User: The target is the EthD domain protein from Mycobacterium.

Target sequence: MVKLVFCCRRRAELTTEEFQGYWRNSHADLVRSVRAAIPTMTRYVQNHTVFGPLTDGVRESRGAGEPYDGVAEIWVDFDATAEDPEAMAAAMQRLLEDELTFVDMPRSSVFIAEEHVIF

Starting binder: SKETIGLMQQLIYLAIIAFIKKDDSRFDEMREKIEKLKDEDDRKYYLEQLDKLRALAARKAANGEDKITLRDIWNALNQ

Predicted starting complex, target first:
């Protein structure tokens, strides 16, 4: 199973609350509104970082760096076809443009992953 | 770089659109855009990806195929 993993850091002018609120509400609404145009996107999950002593503890016990503000997971059906490929392209562009308004892309990471279920 | 933001995404969906609409001229328009990139390594890289996608579309058309998927694109780009 292939997925897109998007490890986000918020733009400097946003608080954590502003970033997480926009991401969960406005951006998620946009994703839902264009979902039908993107048949390759079969599942979308947002992992919102829980800031506080538990995350600090897990990070510090491993000597890990600063956490991301959140991680999106997007499952991709590589065999799906779009009836309206121009609508699909436009939807993908709108998602990218919206992401640029609240995500600090140079401090973020995005990659294709193969899912391996261990248990 | 700022010049290449969204460019790979644009290339992928351009290839899908060009194939479905049987309009190869869209590849010419994108080639002109890529040739205007300031960074030489970016120009070389994206021209190579464009050529792979154009070849994919041509092969599918020659075989009488009427669908193109992200799997086709993945296979073409990873050759």

Expert: Structures and binding changes alike are computed predictions, not laboratory measurements.

User: What happens with binder edits Q to Y at position 9 and Y to P at position 13?

Expert: Predicted affinity is far lower, so the starting binder remains the baseline. Y9 keeps the hydrogen bond to target M92's backbone, but P13 loses contact with target M88. Proline may disrupt the first helix, though its effect is not isolated.

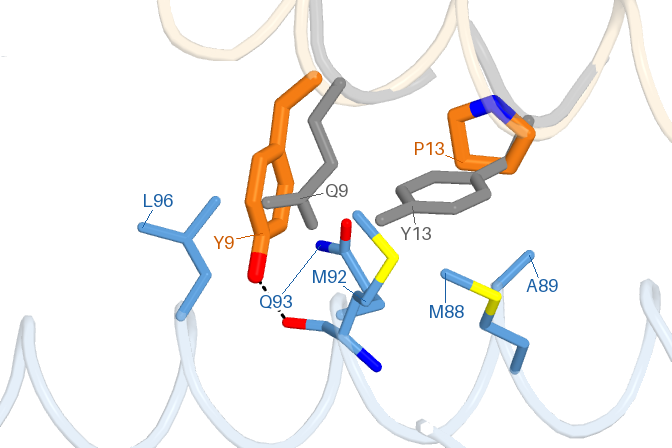
Q to Y at position 9 and Y to P at position 13, old side chains gray and new orange, with target residues including M88 and M92 blue. In every panel, a dashed line is a polar contact in that particular model; only those that persist from model to model count as bonds in the text.

User: And W to M at position 74?

Expert: This candidate ranks better and becomes the baseline. In the fourth helix, methionine still meets target F78 but gives up target I112. A slimmer, flexible side chain may fit the aromatic ring more comfortably.

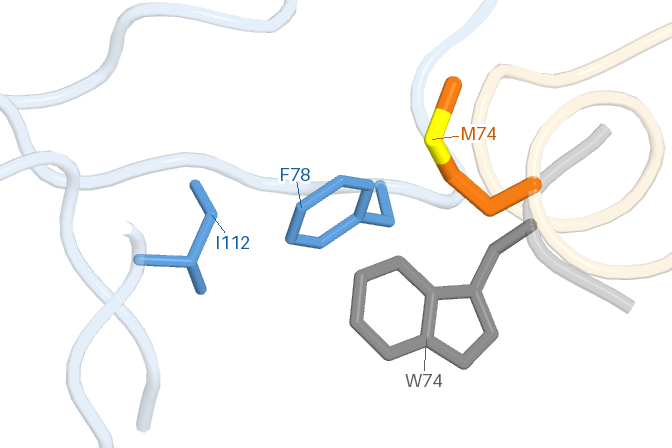
W to M at position 74, with target F78 and I112.

User: What about Y to M at position 13?

Expert: The modelled interface improves, and the edit is kept. Methionine retains tyrosine's contacts with target M88, A89 and M92 and adds P85, probably because it can mould itself to this nonpolar helix face.

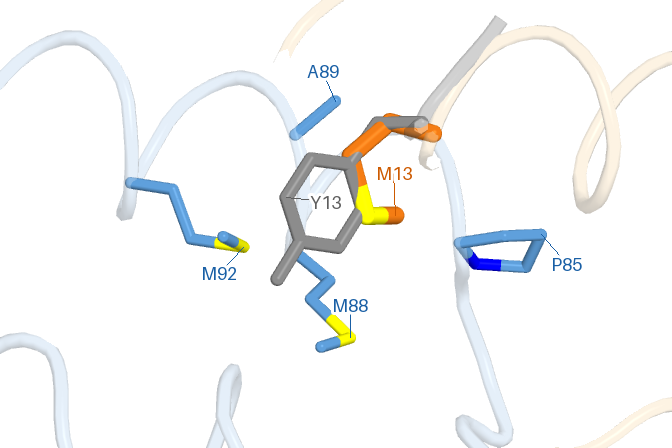
Y to M at position 13, with target P85, M88, A89 and M92.

User: Q to I at position 10, M to R at position 13, I to L at position 17 and R to V at position 26?

Expert: This ranks far worse and is dropped. No reliable placement emerges, so new contacts are unknown. Plausibly, arginine suits the nonpolar patch around target M88 poorly, while valine cannot replace binder R26's salt bridge to target E86.

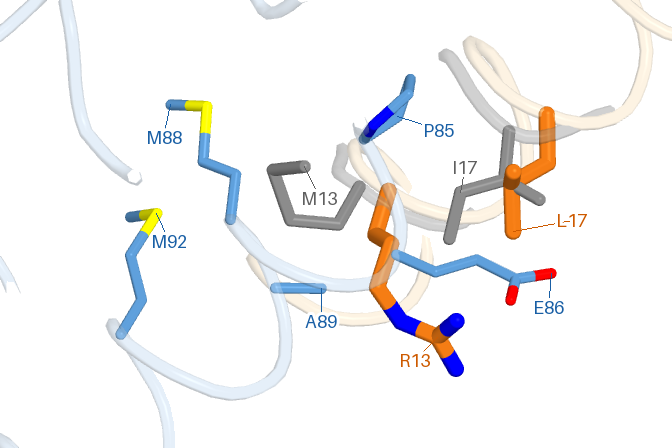
M to R at position 13 and I to L at position 17, with target P85, E86 and M88.

User: How about T to Y at position 69 and M to I at position 74?

Expert: A weaker binder is expected, so the baseline stays. I74 still meets target F78, and loop residue Y69 gains target T81, but binder K67 and L70 lose target T81 and T40 respectively. The bulky tyrosine may displace its neighbours.

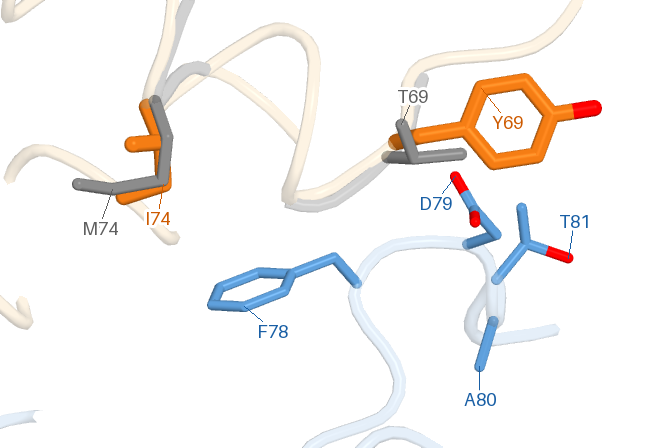
T to Y at position 69 and M to I at position 74, with target F78, D79 and T81.

User: F to V at position 19 with I to K at position 20?

Expert: Predicted affinity is higher, and both first-helix edits carry forward. K20 preserves the contact with target P85, while position 19 has no consistent target partner before or after. Binder K67 gains a salt bridge to target E83, which may explain the benefit.

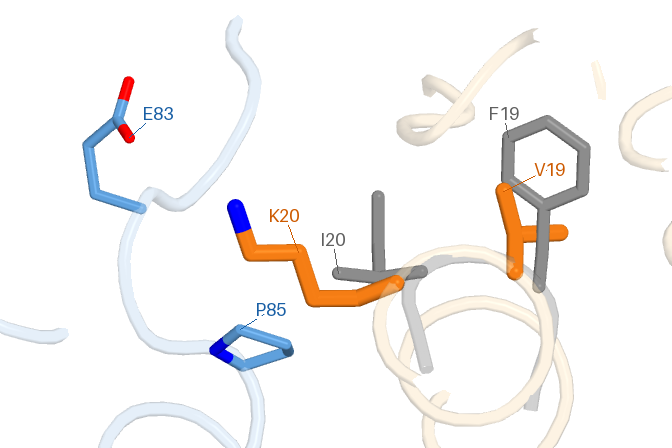
I to K at position 20 and F to V at position 19, with target E83 and P85.

User: What do I to E at position 17 and K to H at position 67 do?

Expert: The modelled interface deteriorates sharply, and neither is kept. Where I17 rests against target P85 and E86, glutamate brings a negative charge that probably repels E86. Salt bridges from binder positions 26 and 67 to target E86 and E83, respectively, also disappear.

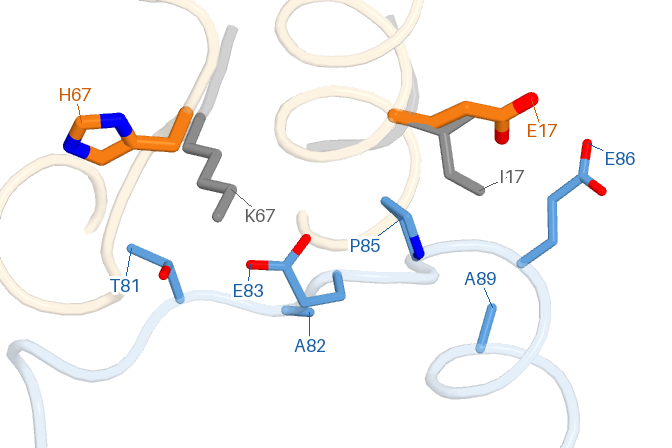
I to E at position 17 and K to H at position 67, with target T81, E83 and E86.

User: And I to D at position 5?

Expert: It ranks far worse and is discarded. Near the binder's N-terminus, I5 only grazes target L96 and L100, yet aspartate loses that touch, and binder M13 loses target P85 and M92. Q9's hydrogen bond to the target goes too. Charge beside these leucines may unseat the first helix.

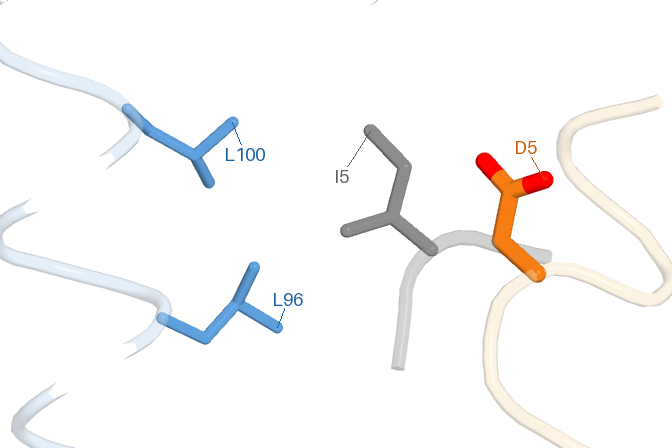
I to D at position 5, with target L96 and L100.

User: What about E to P at position 40?

Expert: Predicted affinity is essentially unchanged, and the baseline stays. Proline often disturbs helices, but neither residue at this third-helix site consistently touches the target, which may explain the tolerance.

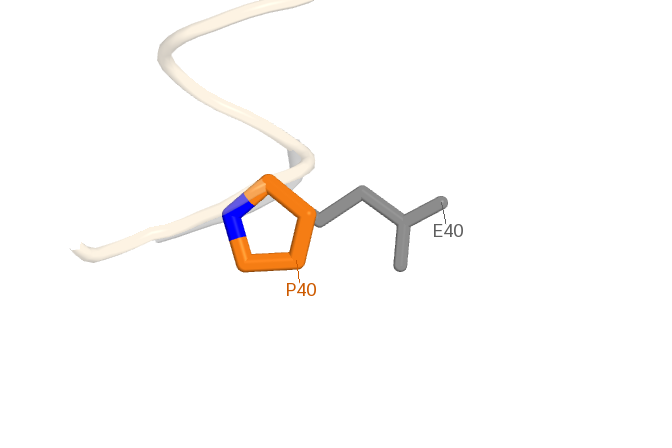
E to P at position 40, with no target residue near enough to draw.

User: I to Y at position 17, R to H at position 26, I to W at position 68 and R to V at position 71?

Expert: A much weaker binder is expected, so none carries forward. The complex cannot be modelled reliably. Removing the arginines that pair with target E86 and D79 is a plausible cause, though the added aromatic bulk could also interfere.

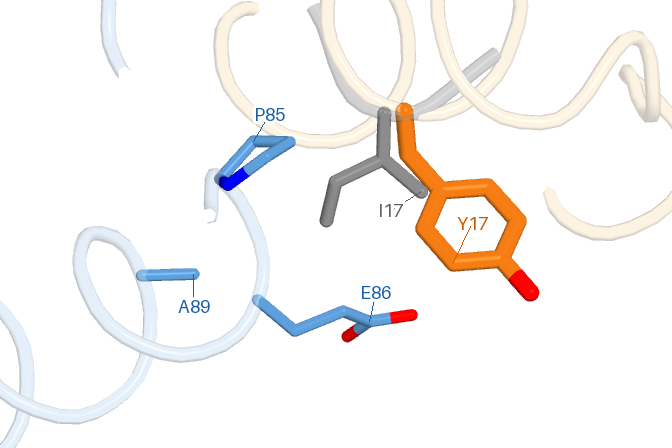
I to Y at position 17, overlaid on the baseline pose with target P85, E86 and A89.

User: Q to E at position 10, L to A at position 14, I to L at position 16 and E to A at position 32?

Expert: The candidate ranks worse and is set aside. Position 16 shifts from target P85 to M88. Although binder K20 reaches target E83, M13 loses target P85 and R26 its salt bridge to target E86, losses that may outweigh the gain.

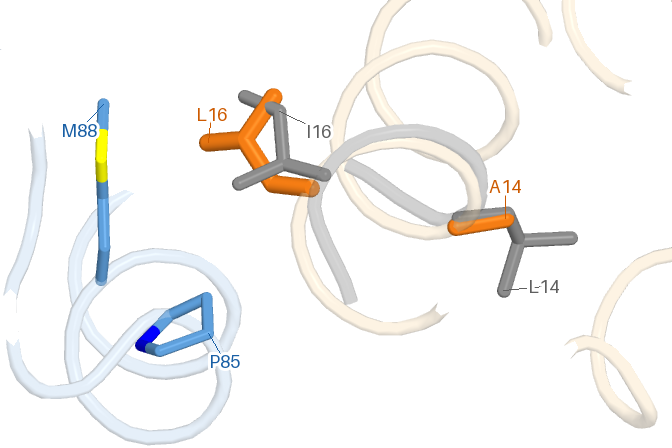
I to L at position 16 and L to A at position 14, with target P85 and M88.

User: How about M to Q at position 13 and M to W at position 74?

Expert: Predicted affinity is lower, so both methionines stay. Polar glutamine keeps only target A89 from the nonpolar patch. Tryptophan still meets target F78 but reverses an earlier favorable edit, so both edits may contribute.

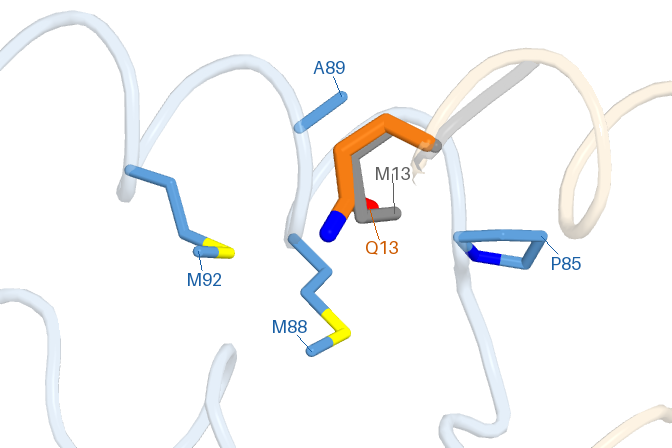
M to Q at position 13, with target P85, M88, A89 and M92.

User: And Q to D at position 9?

Expert: It ranks about the same, and Q9 stays. Aspartate still lies against target M92 but loses the hydrogen bond to its backbone, suggesting that this bond adds little.

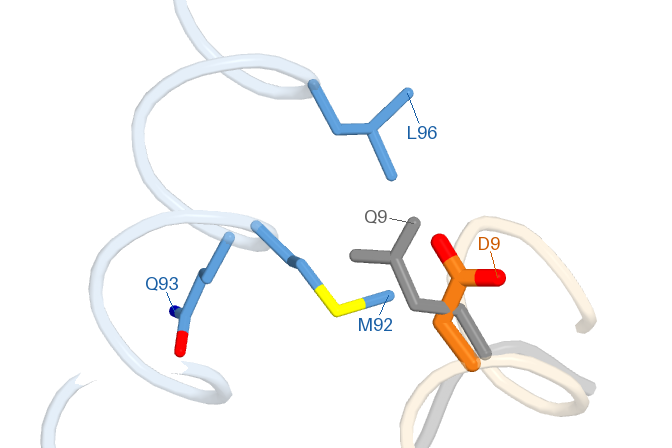
Q to D at position 9, with target M92, Q93 and L96.

User: G to M at position 6, Q to L at position 9, I to Y at position 17 and K to R at position 21?

Expert: Predicted affinity is far lower, and the baseline holds. Without a trustworthy placement, contacts cannot explain why. Larger side chains might crowd target P85 and E86 at binder position 17, or target L96 at position 6.

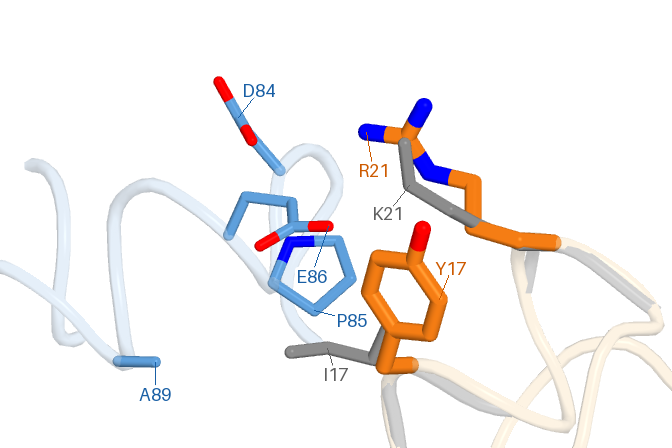
I to Y at position 17 and K to R at position 21, overlaid on the baseline pose with target P85 and E86.

User: I to L at position 16, M to K at position 30, A to I at position 61 and I to A at position 73?

Expert: This is expected to be a stronger binder and becomes the baseline. L16 only brushes target P85 and M88, while binder K20 gains a hydrogen bond to target E83's backbone. The other edited sites lack consistent target contacts and may adjust how the helices sit together. No single edit can be credited.

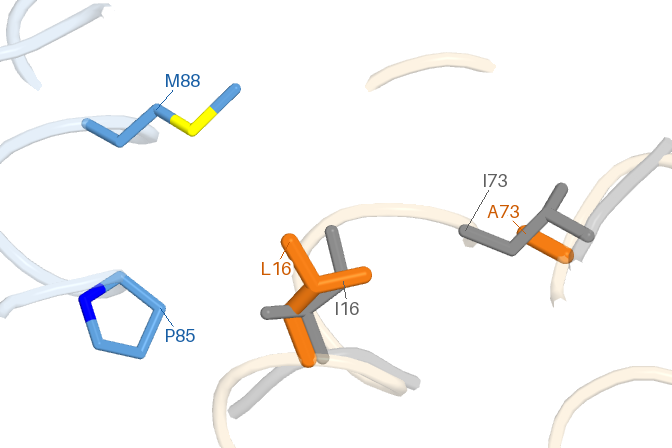
I to L at position 16 and I to A at position 73, with target P85 and M88.

User: L to F at position 16, K to F at position 67, T to I at position 69 and L to V at position 70?

Expert: The modelled interface deteriorates greatly, so these are dropped. Contacts spread: F16 reaches target A82, I69 target T40 and M88, and V70 target V76. However, target E83 loses both binder K67's salt bridge and K20's hydrogen bond. Extra nonpolar contact apparently does not compensate.

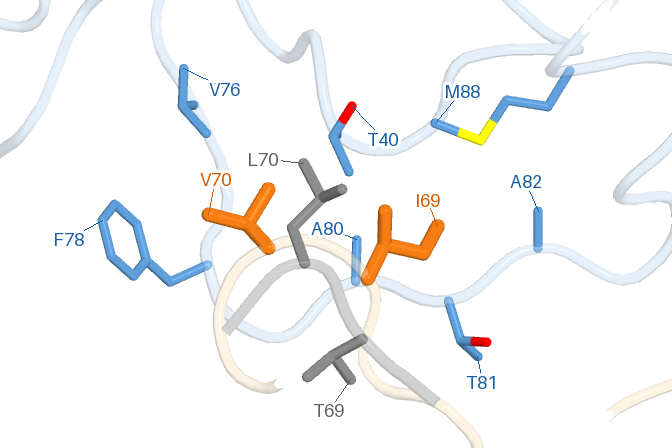
T to I at position 69 and L to V at position 70, with target T40, V76, F78 and M88.

User: I to H at position 17, R to K at position 26, L to M at position 70 and R to K at position 71?

Expert: The candidate ranks far worse and is not kept. Its placement is too uncertain to read contacts. The lysines preserve positive charge, so arginine's reach toward target E86 and D79 may matter, as may the nonpolar shapes of binder I17 and L70.

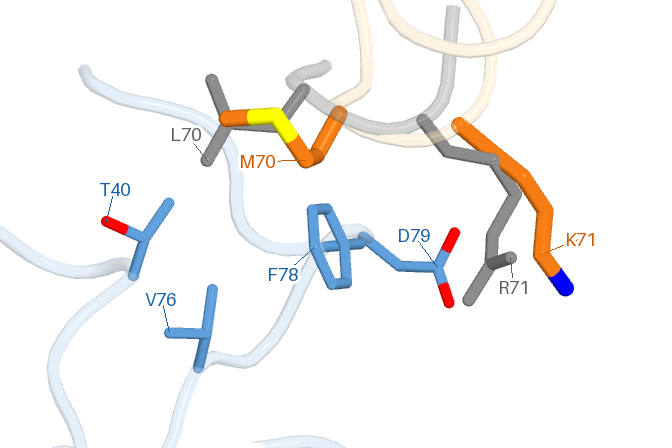
L to M at position 70 and R to K at position 71, overlaid on the baseline pose with target T40, F78 and D79.

User: Which design is best overall?

Expert: The current baseline, which ranks far better than the start and has a confidently predicted interface. Its edited residues are M13, L16, V19, K20, K30, I61, A73 and M74.

Final binder: SKETIGLMQQLIMLALIAVKKKDDSRFDEKREKIEKLKDEDDRKYYLEQLDKLRALAARKIANGEDKITLRDAMNALNQ

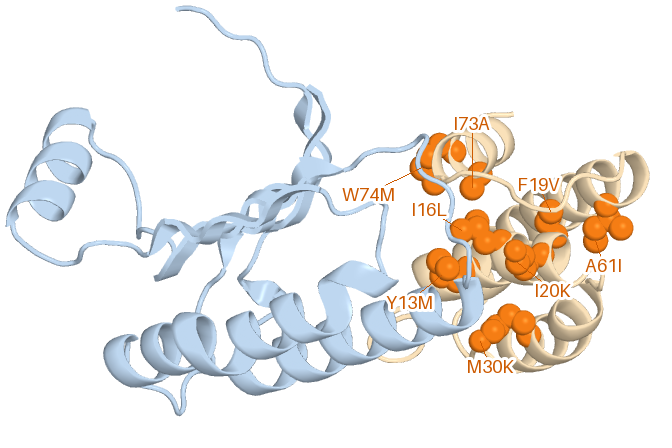
The final complex, target pale blue and binder pale orange, with side chains that differ from the start as orange spheres.

User: What does this target want from a binder?

Expert: The predictions favor nonpolar side chains along the target helix: binder I5 against L96, flexible M13 across P85, M88, A89 and M92, and I17 beside P85. At target F78, they favor binder L70 and M74, with the backbones of binder positions 70 and 71 hydrogen-bonding to that of F78.

Around these patches, they favor positive charge: binder K20 and K67 for target E83, R26 for target E86, and R71 for target D79. Support for these pairings comes from modelled contacts and combined edits, so their individual worth is uncertain.

The predictions argue against aspartate at binder position 5 and prefer methionine to tyrosine at 13 and tryptophan at 74. More tentatively, they discourage proline or polar residues at 13, acidic or aromatic residues at 17, and trading salt bridges for extra nonpolar contact.